# Side chain choices in a nanobody against a Catenulispora isomerase

The starting design is a 117-residue nanobody modelled against an isomerase from Catenulispora, or possibly one domain of it. All structures and binding outcomes here are computed, and none has been measured.

Target sequence: MTYYADLTPYEFLPDTVPDGTELLNVGWLELGQEFPTGPTDPEFLTNLITLAADHVTAVTRGFHTCRLPHRFEDNFQFGAVYGSRLLFLGHAEIRVTAADGRCLAAPTLVVHYVRDHAYLPPDPFLEAVRAMRVAGR

Starting design: QWQLVESGGGLVQAGGSLRLSCTASGFTFSNYFVGWYRQTAGNEREWVAFIRDGGKTLYADSVKGRFTISRDNAKNTVYLQMNSLKPEDTAVYYCAAYDAFSNSLSWGQGTPVTVSS

This is the structural model for those sequences.
């Protein structure tokens, strides 16, 4: 997984960015890079899971994996249960529109980061996901 | 061209057991997430159980403790042992393989299971 700091300009797949769109990074984490931690509310997590299950874009071949430390020696891979949903994570993005009109792109691994690593996304992403404001809609 | 073929469905009384099998041809299960979905008339398919590379198993809440998924890589076969069956388990059961490249599931033909009360 390539690291990008939160709210920096998106660079991963530039051909997927619609003309005239300001797209910013959220949740592009990597081992050795600090990230905010904290609790998230159940509505945010429920909506995030729904986005990762039903509203993904920028699908790639192959999977990015979580390289962050786990209690279990085996690094998390791509198939796991979140809430009542079976998700396959690490090969697509969630894109949402913030209240200020800027678009935010997160890897689908962000679901794992929030639940299993206590990642606290920036406020614009929290609000956009709670509102279910899918970009390009 | 690769295929998934299910077997082992049938009629069973509530409280009984069945074992479903799914054999792959044209690809090797060890490279894929493989598992089971089920579908009742008029409803979308719902996931039941999956087994990952490395043997980790995942279960839907409705079947935990009653169903067991396992894999025999030498036979290129995945199994679903269904115990303590309930009428609510009546469905067509589909073997499914998840392909990370296409972000999609590939399906078998389905094997019907009927649990009578």

Numbering runs sequentially along each chain and follows no antibody scheme. The binder's Phe33, in CDR1, rests against target Phe78 in a helix and Phe88 in a strand. Its framework Trp47 and CDR2 residues Phe50 and Leu58 gather around target Leu86. In CDR3, Tyr98, Ala100, Phe101 and Asn103 meet the target loops bearing Arg61, Phe63 and His91.

Each variant makes one replacement in the running best, initially this starting binder.

## 1. Ala100→Tyr

How does Ala100→Tyr affect recognition of the target?

Result: Predicted recognition looks essentially the same, so alanine stays. Ala100 touches target Phe63. The tyrosine variant cannot be placed reliably, leaving its contacts unknown.

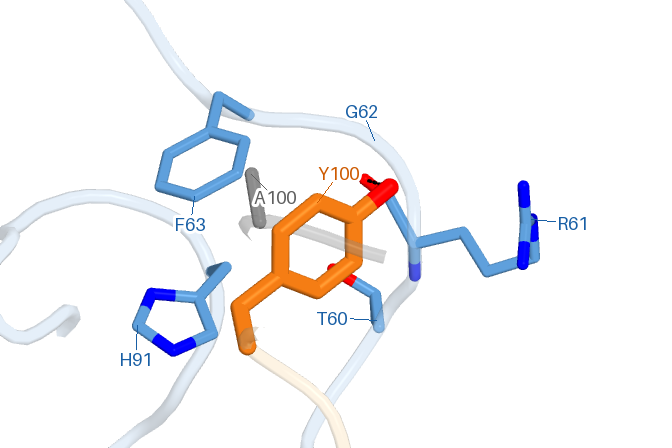
Ala100→Tyr, with the old side chain gray, the new one orange, and target residues including Arg61, Phe63 and His91 blue. The close-ups each come from a single predicted structure, whose polar contacts are dashed; some don't hold up in repeat predictions, and the text doesn't count them.

## 2. Phe33→Asn

Does Phe33→Asn push affinity up or down?

Result: Down, by prediction, and Phe33 stays. Its ring lies against target Phe78 and Phe88. The variant's position is uncertain, but a small polar amide is probably a poor partner for these aromatic rings.

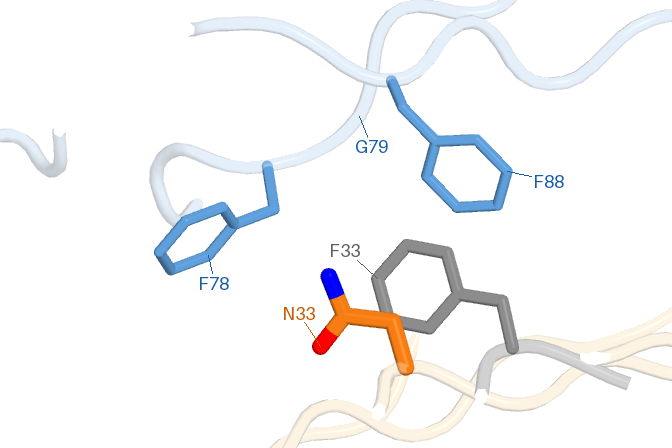
Phe33→Asn beside target Phe78, Gly79 and Phe88.

## 3. Tyr98→Asn

If the binder carried Tyr98→Asn, would binding get stronger?

Result: No, it is predicted to weaken, and the variant is set aside. Tyr98 nestles against target Phe63, Phe88 and His91 and hydrogen-bonds to that histidine. The asparagine variant has no dependable structure, though lost ring packing is a plausible cause.

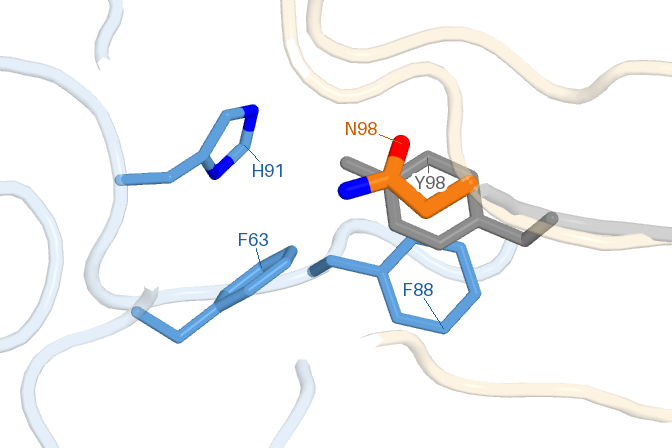
Tyr98→Asn among target Phe63, Phe88 and His91.

## 4. Tyr98→Phe

What is the call on Tyr98→Phe: keep, cut or indifferent?

Result: Keep; predicted binding improves greatly, making this the running best. Phenylalanine retains the contacts with target Phe63, Phe88 and His91 but gives up the hydrogen bond. Elsewhere, binder Tyr37 gains a hydrogen bond to the backbone of target Leu86. The ring seems to suit this aromatic site, while burying the hydroxyl may cost more than its bond repays.

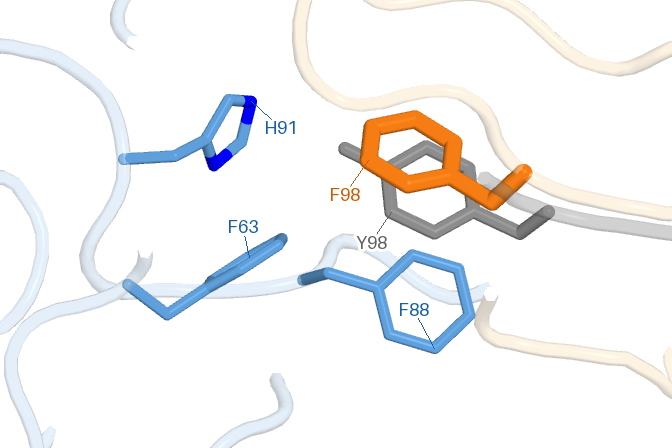
Tyr98→Phe among target Phe63, Phe88 and His91.

## 5. Phe50→Tyr

Would Phe50→Tyr count as an affinity-maturing change?

Result: No, it sharply erodes computed affinity, so Phe50 stays. Either ring contacts target Leu86 and Phe88, but the bond from binder Tyr37 to the target's Leu86 backbone disappears. An added hydroxyl may fit this greasy patch poorly and shift the neighbouring framework.

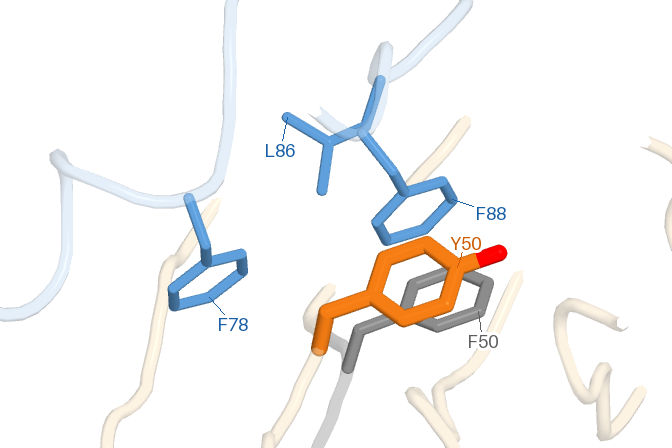
Phe50→Tyr near target Phe78, Leu86 and Phe88.

## 6. Phe101→Glu

Does the Phe101→Glu variant bind less well than the running best?

Result: No, it is predicted to bind better, and Glu101 is carried forward. Phenylalanine lies against target Arg61. Glutamate keeps that contact and adds a salt bridge, so pairing with the arginine's positive charge probably explains the gain.

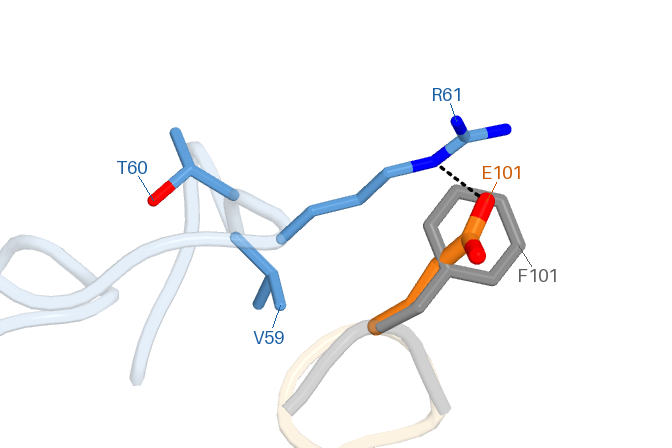
Phe101→Glu beside target Val59, Thr60 and Arg61.

## 7. Lys56→Ile

What does Lys56→Ile, in CDR2, do to recognition?

Result: Modelled recognition improves, and Ile56 joins the running best. Both side chains touch target Phe78, while binder Arg52 loses its contact with that ring. A branched hydrocarbon plausibly suits the aromatic surface better than a flexible, charged lysine.

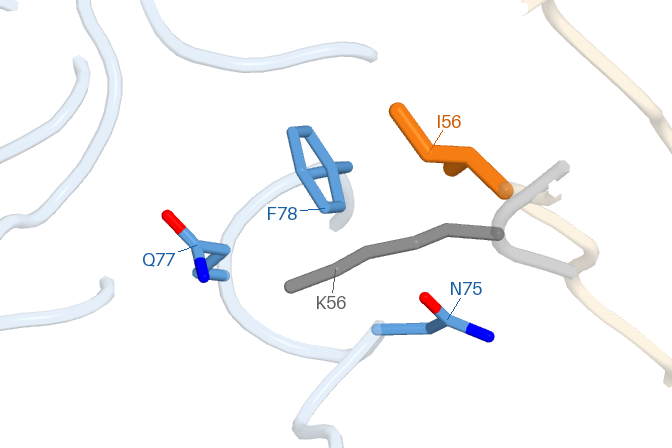
Lys56→Ile near target Asn75, Gln77 and Phe78.

## 8. Arg52→Leu

Which way does Arg52→Leu, also in CDR2, move affinity?

Result: Neither direction, the prediction suggests, so Arg52 stays. Arginine touches target Phe63, whereas leucine meets Phe78 and Phe88. Binder Ile56 and Ala100 pick up target Asn75 and Arg61, respectively, but binder Phe33 loses target Phe78. These changes may simply cancel.

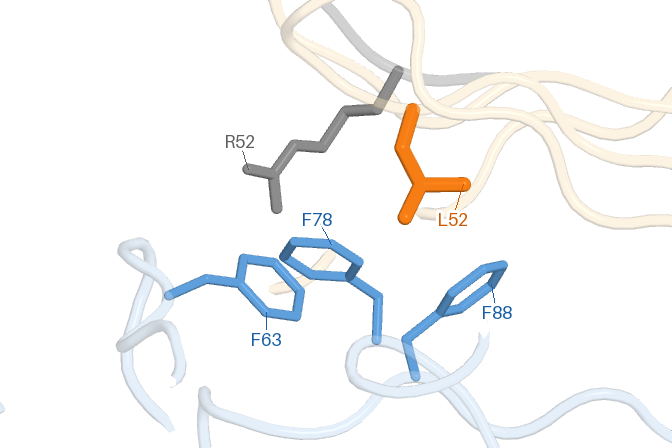
Arg52→Leu with target Phe63, Phe78 and Phe88.

## 9. Asn103→Leu

Would Asn103→Leu make binding stronger?

Result: No, binding is expected to weaken greatly, and Asn103 stays. Asparagine touches target Val59 and hydrogen-bonds to His91; leucine touches both but cannot make that bond. The binder's Tyr37 also loses its hydrogen bond to target Leu86, as do its Arg45 and Trp47 backbones to target Ser84. The His91 bond may therefore help seat the whole binder.

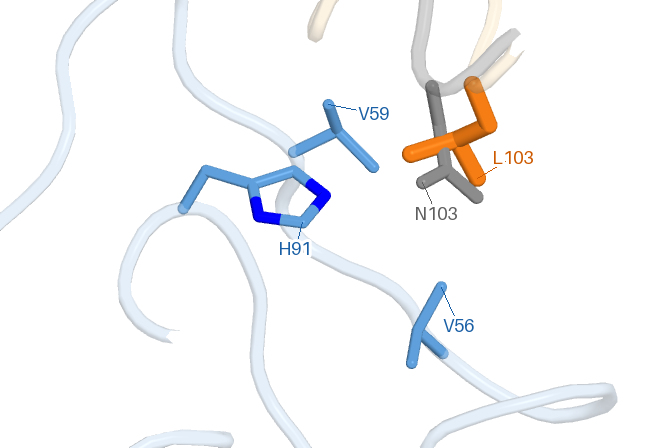
Asn103→Leu beside target Val56, Val59 and His91.

## 10. Phe33→Asn

On the present running best, is Phe33→Asn one to keep, cut or shrug at?

Result: Cut; predicted binding worsens again. Phe33 now contacts target Phe63, Phe78 and Phe88, and asparagine loses Phe78. Binder Arg52 picks up that ring, apparently without making up the difference.

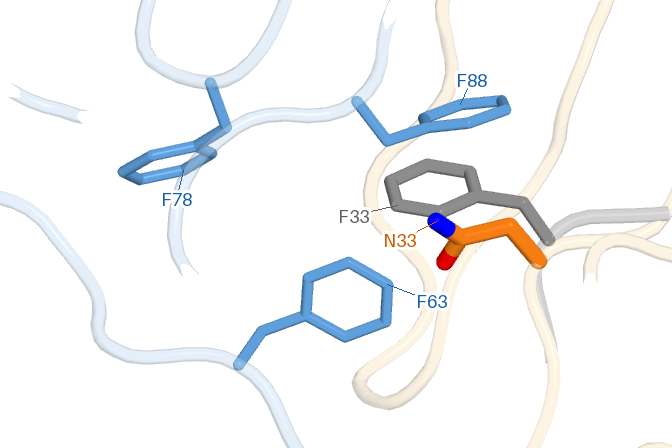
Phe33→Asn among target Phe63, Phe78 and Phe88.

## 11. Leu58→Phe

Does Leu58→Phe mature affinity?

Result: No, computed affinity stays flat, and Leu58 remains. Leucine contacts target Asn75 and Leu86, and phenylalanine additionally reaches Phe78 and Gly79. The contacts do not explain why this wider reach brings no gain.

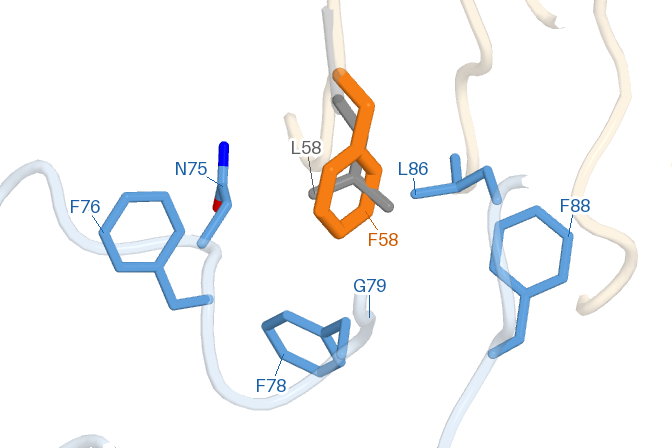
Leu58→Phe with target residues including Asn75, Phe78, Gly79 and Leu86.

## 12. Ala100→Gln

Does the Ala100→Gln variant bind less well than the running best?

Result: Yes, far less well by prediction, so alanine stays. Ala100 now touches target Phe63 and His91. Glutamine keeps Phe63 and hydrogen-bonds to the target backbone at Arg61 and Gly62. However, binder Phe33, Phe98 and Asn103 lose contact with target Phe78, Phe63 and Val59, respectively. The new bonds seem to come at the expense of the surrounding fit.

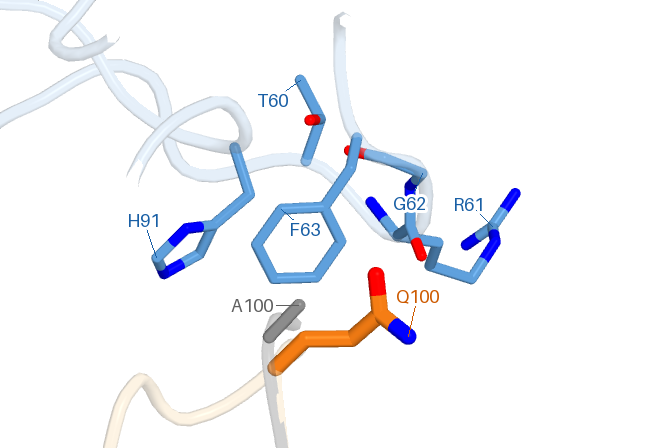
Ala100→Gln near target Thr60, Arg61, Gly62, Phe63 and His91.

## 13. Phe33→Leu

How does recognition respond to Phe33→Leu?

Result: Predicted recognition suffers, and Phe33 is retained. Leucine still meets target Phe63, Phe78 and Phe88. Binder Arg52 and Leu58 gain contact with target Phe78, and Arg52 hydrogen-bonds to target Thr65. Yet binder Tyr37 and Arg45 lose their bonds to target Leu86 and Ser84, and binder Trp47 leaves target Val81. A flat ring may seat the binder in a way that leucine cannot.

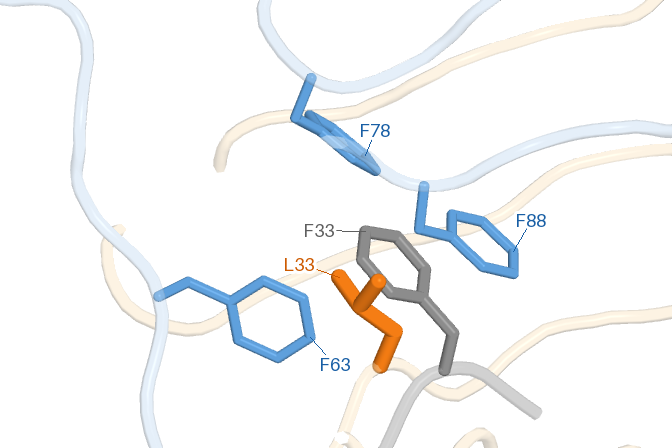
Phe33→Leu among target Phe63, Phe78 and Phe88.

## 14. Asn103→Gln

Does Asn103→Gln send affinity up or down?

Result: Far down, as computed, so Asn103 remains, with its contact to target Val59 and bond to His91. The variant yields no trustworthy arrangement. Glutamine has the same amide, but its extra length may misplace that group.

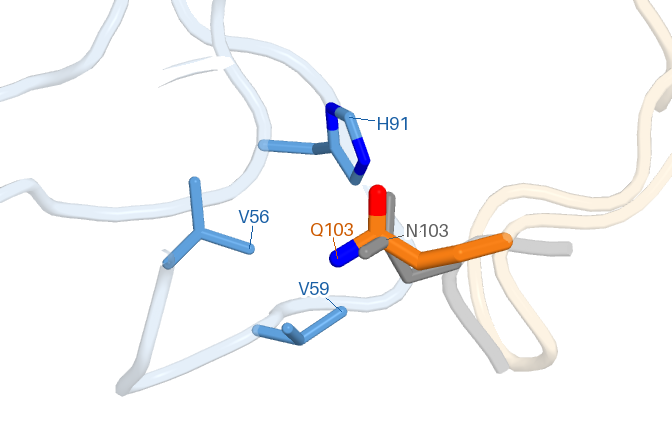
Asn103→Gln beside target Val56, Val59 and His91.

## 15. Ile56→Thr

With Ile56→Thr, would the binder hold the target more strongly?

Result: No, modelled binding weakens, and Ile56 stays. Threonine keeps the contact with target Phe78 and adds Asn75, while binder Arg52 also reaches Phe78. Being smaller and more polar, threonine probably covers the ring less favourably.

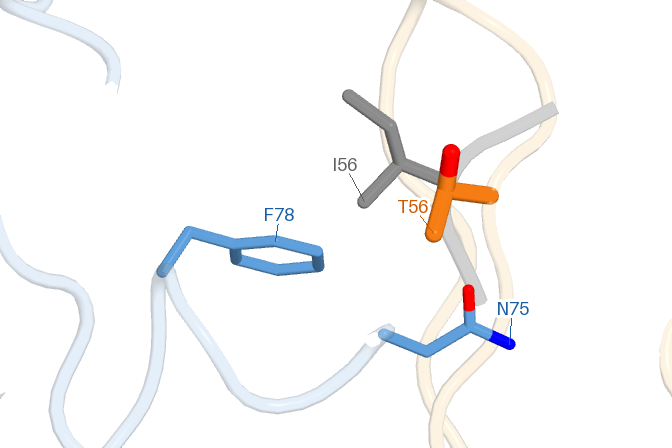
Ile56→Thr beside target Asn75 and Phe78.

## The final design

The overall best carries Lys56→Ile, Tyr98→Phe and Phe101→Glu. It is predicted to bind far better than the start, with a confidently modelled interface.

Final sequence: QWQLVESGGGLVQAGGSLRLSCTASGFTFSNYFVGWYRQTAGNEREWVAFIRDGGITLYADSVKGRFTISRDNAKNTVYLQMNSLKPEDTAVYYCAAFDAESNSLSWGQGTPVTVSS

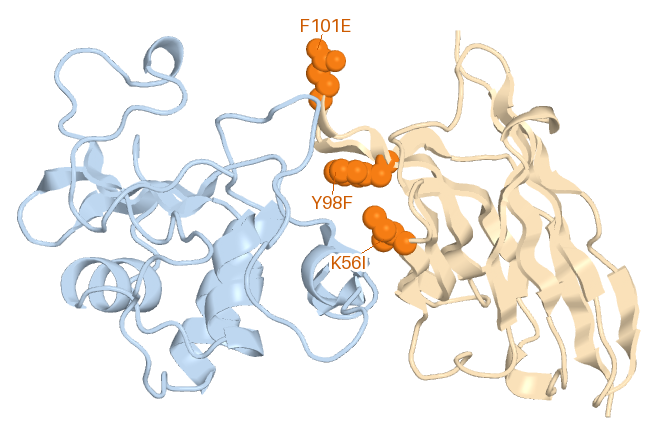
The final complex, with the target pale blue, the binder pale orange and the side chains that differ from the start as orange spheres.

## What does this target want from a binder?

The predictions favour nonpolar side chains against target Phe63, Phe78, Leu86 and Phe88. In the binder, phenylalanine does best among the residues tried at 33, 50 and 98, as does isoleucine at 56. Around this core, they favour binder Glu101 paired with target Arg61, and binder Asn103 bonded to target His91. Framework hydrogen bonds to target Ser84 and Leu86 also appear worth preserving.

The predictions discourage adding a hydroxyl at binder position 50 or 98, removing the ring at 33 or 98, placing lysine or threonine at 56, and exchanging Asn103 for leucine or glutamine. At binder position 100, glutamine is costly but tyrosine is roughly neutral, so size alone is no guide. Leucine at 52 and phenylalanine at 58 are tolerated without predicted benefit, even though each reaches new parts of the target.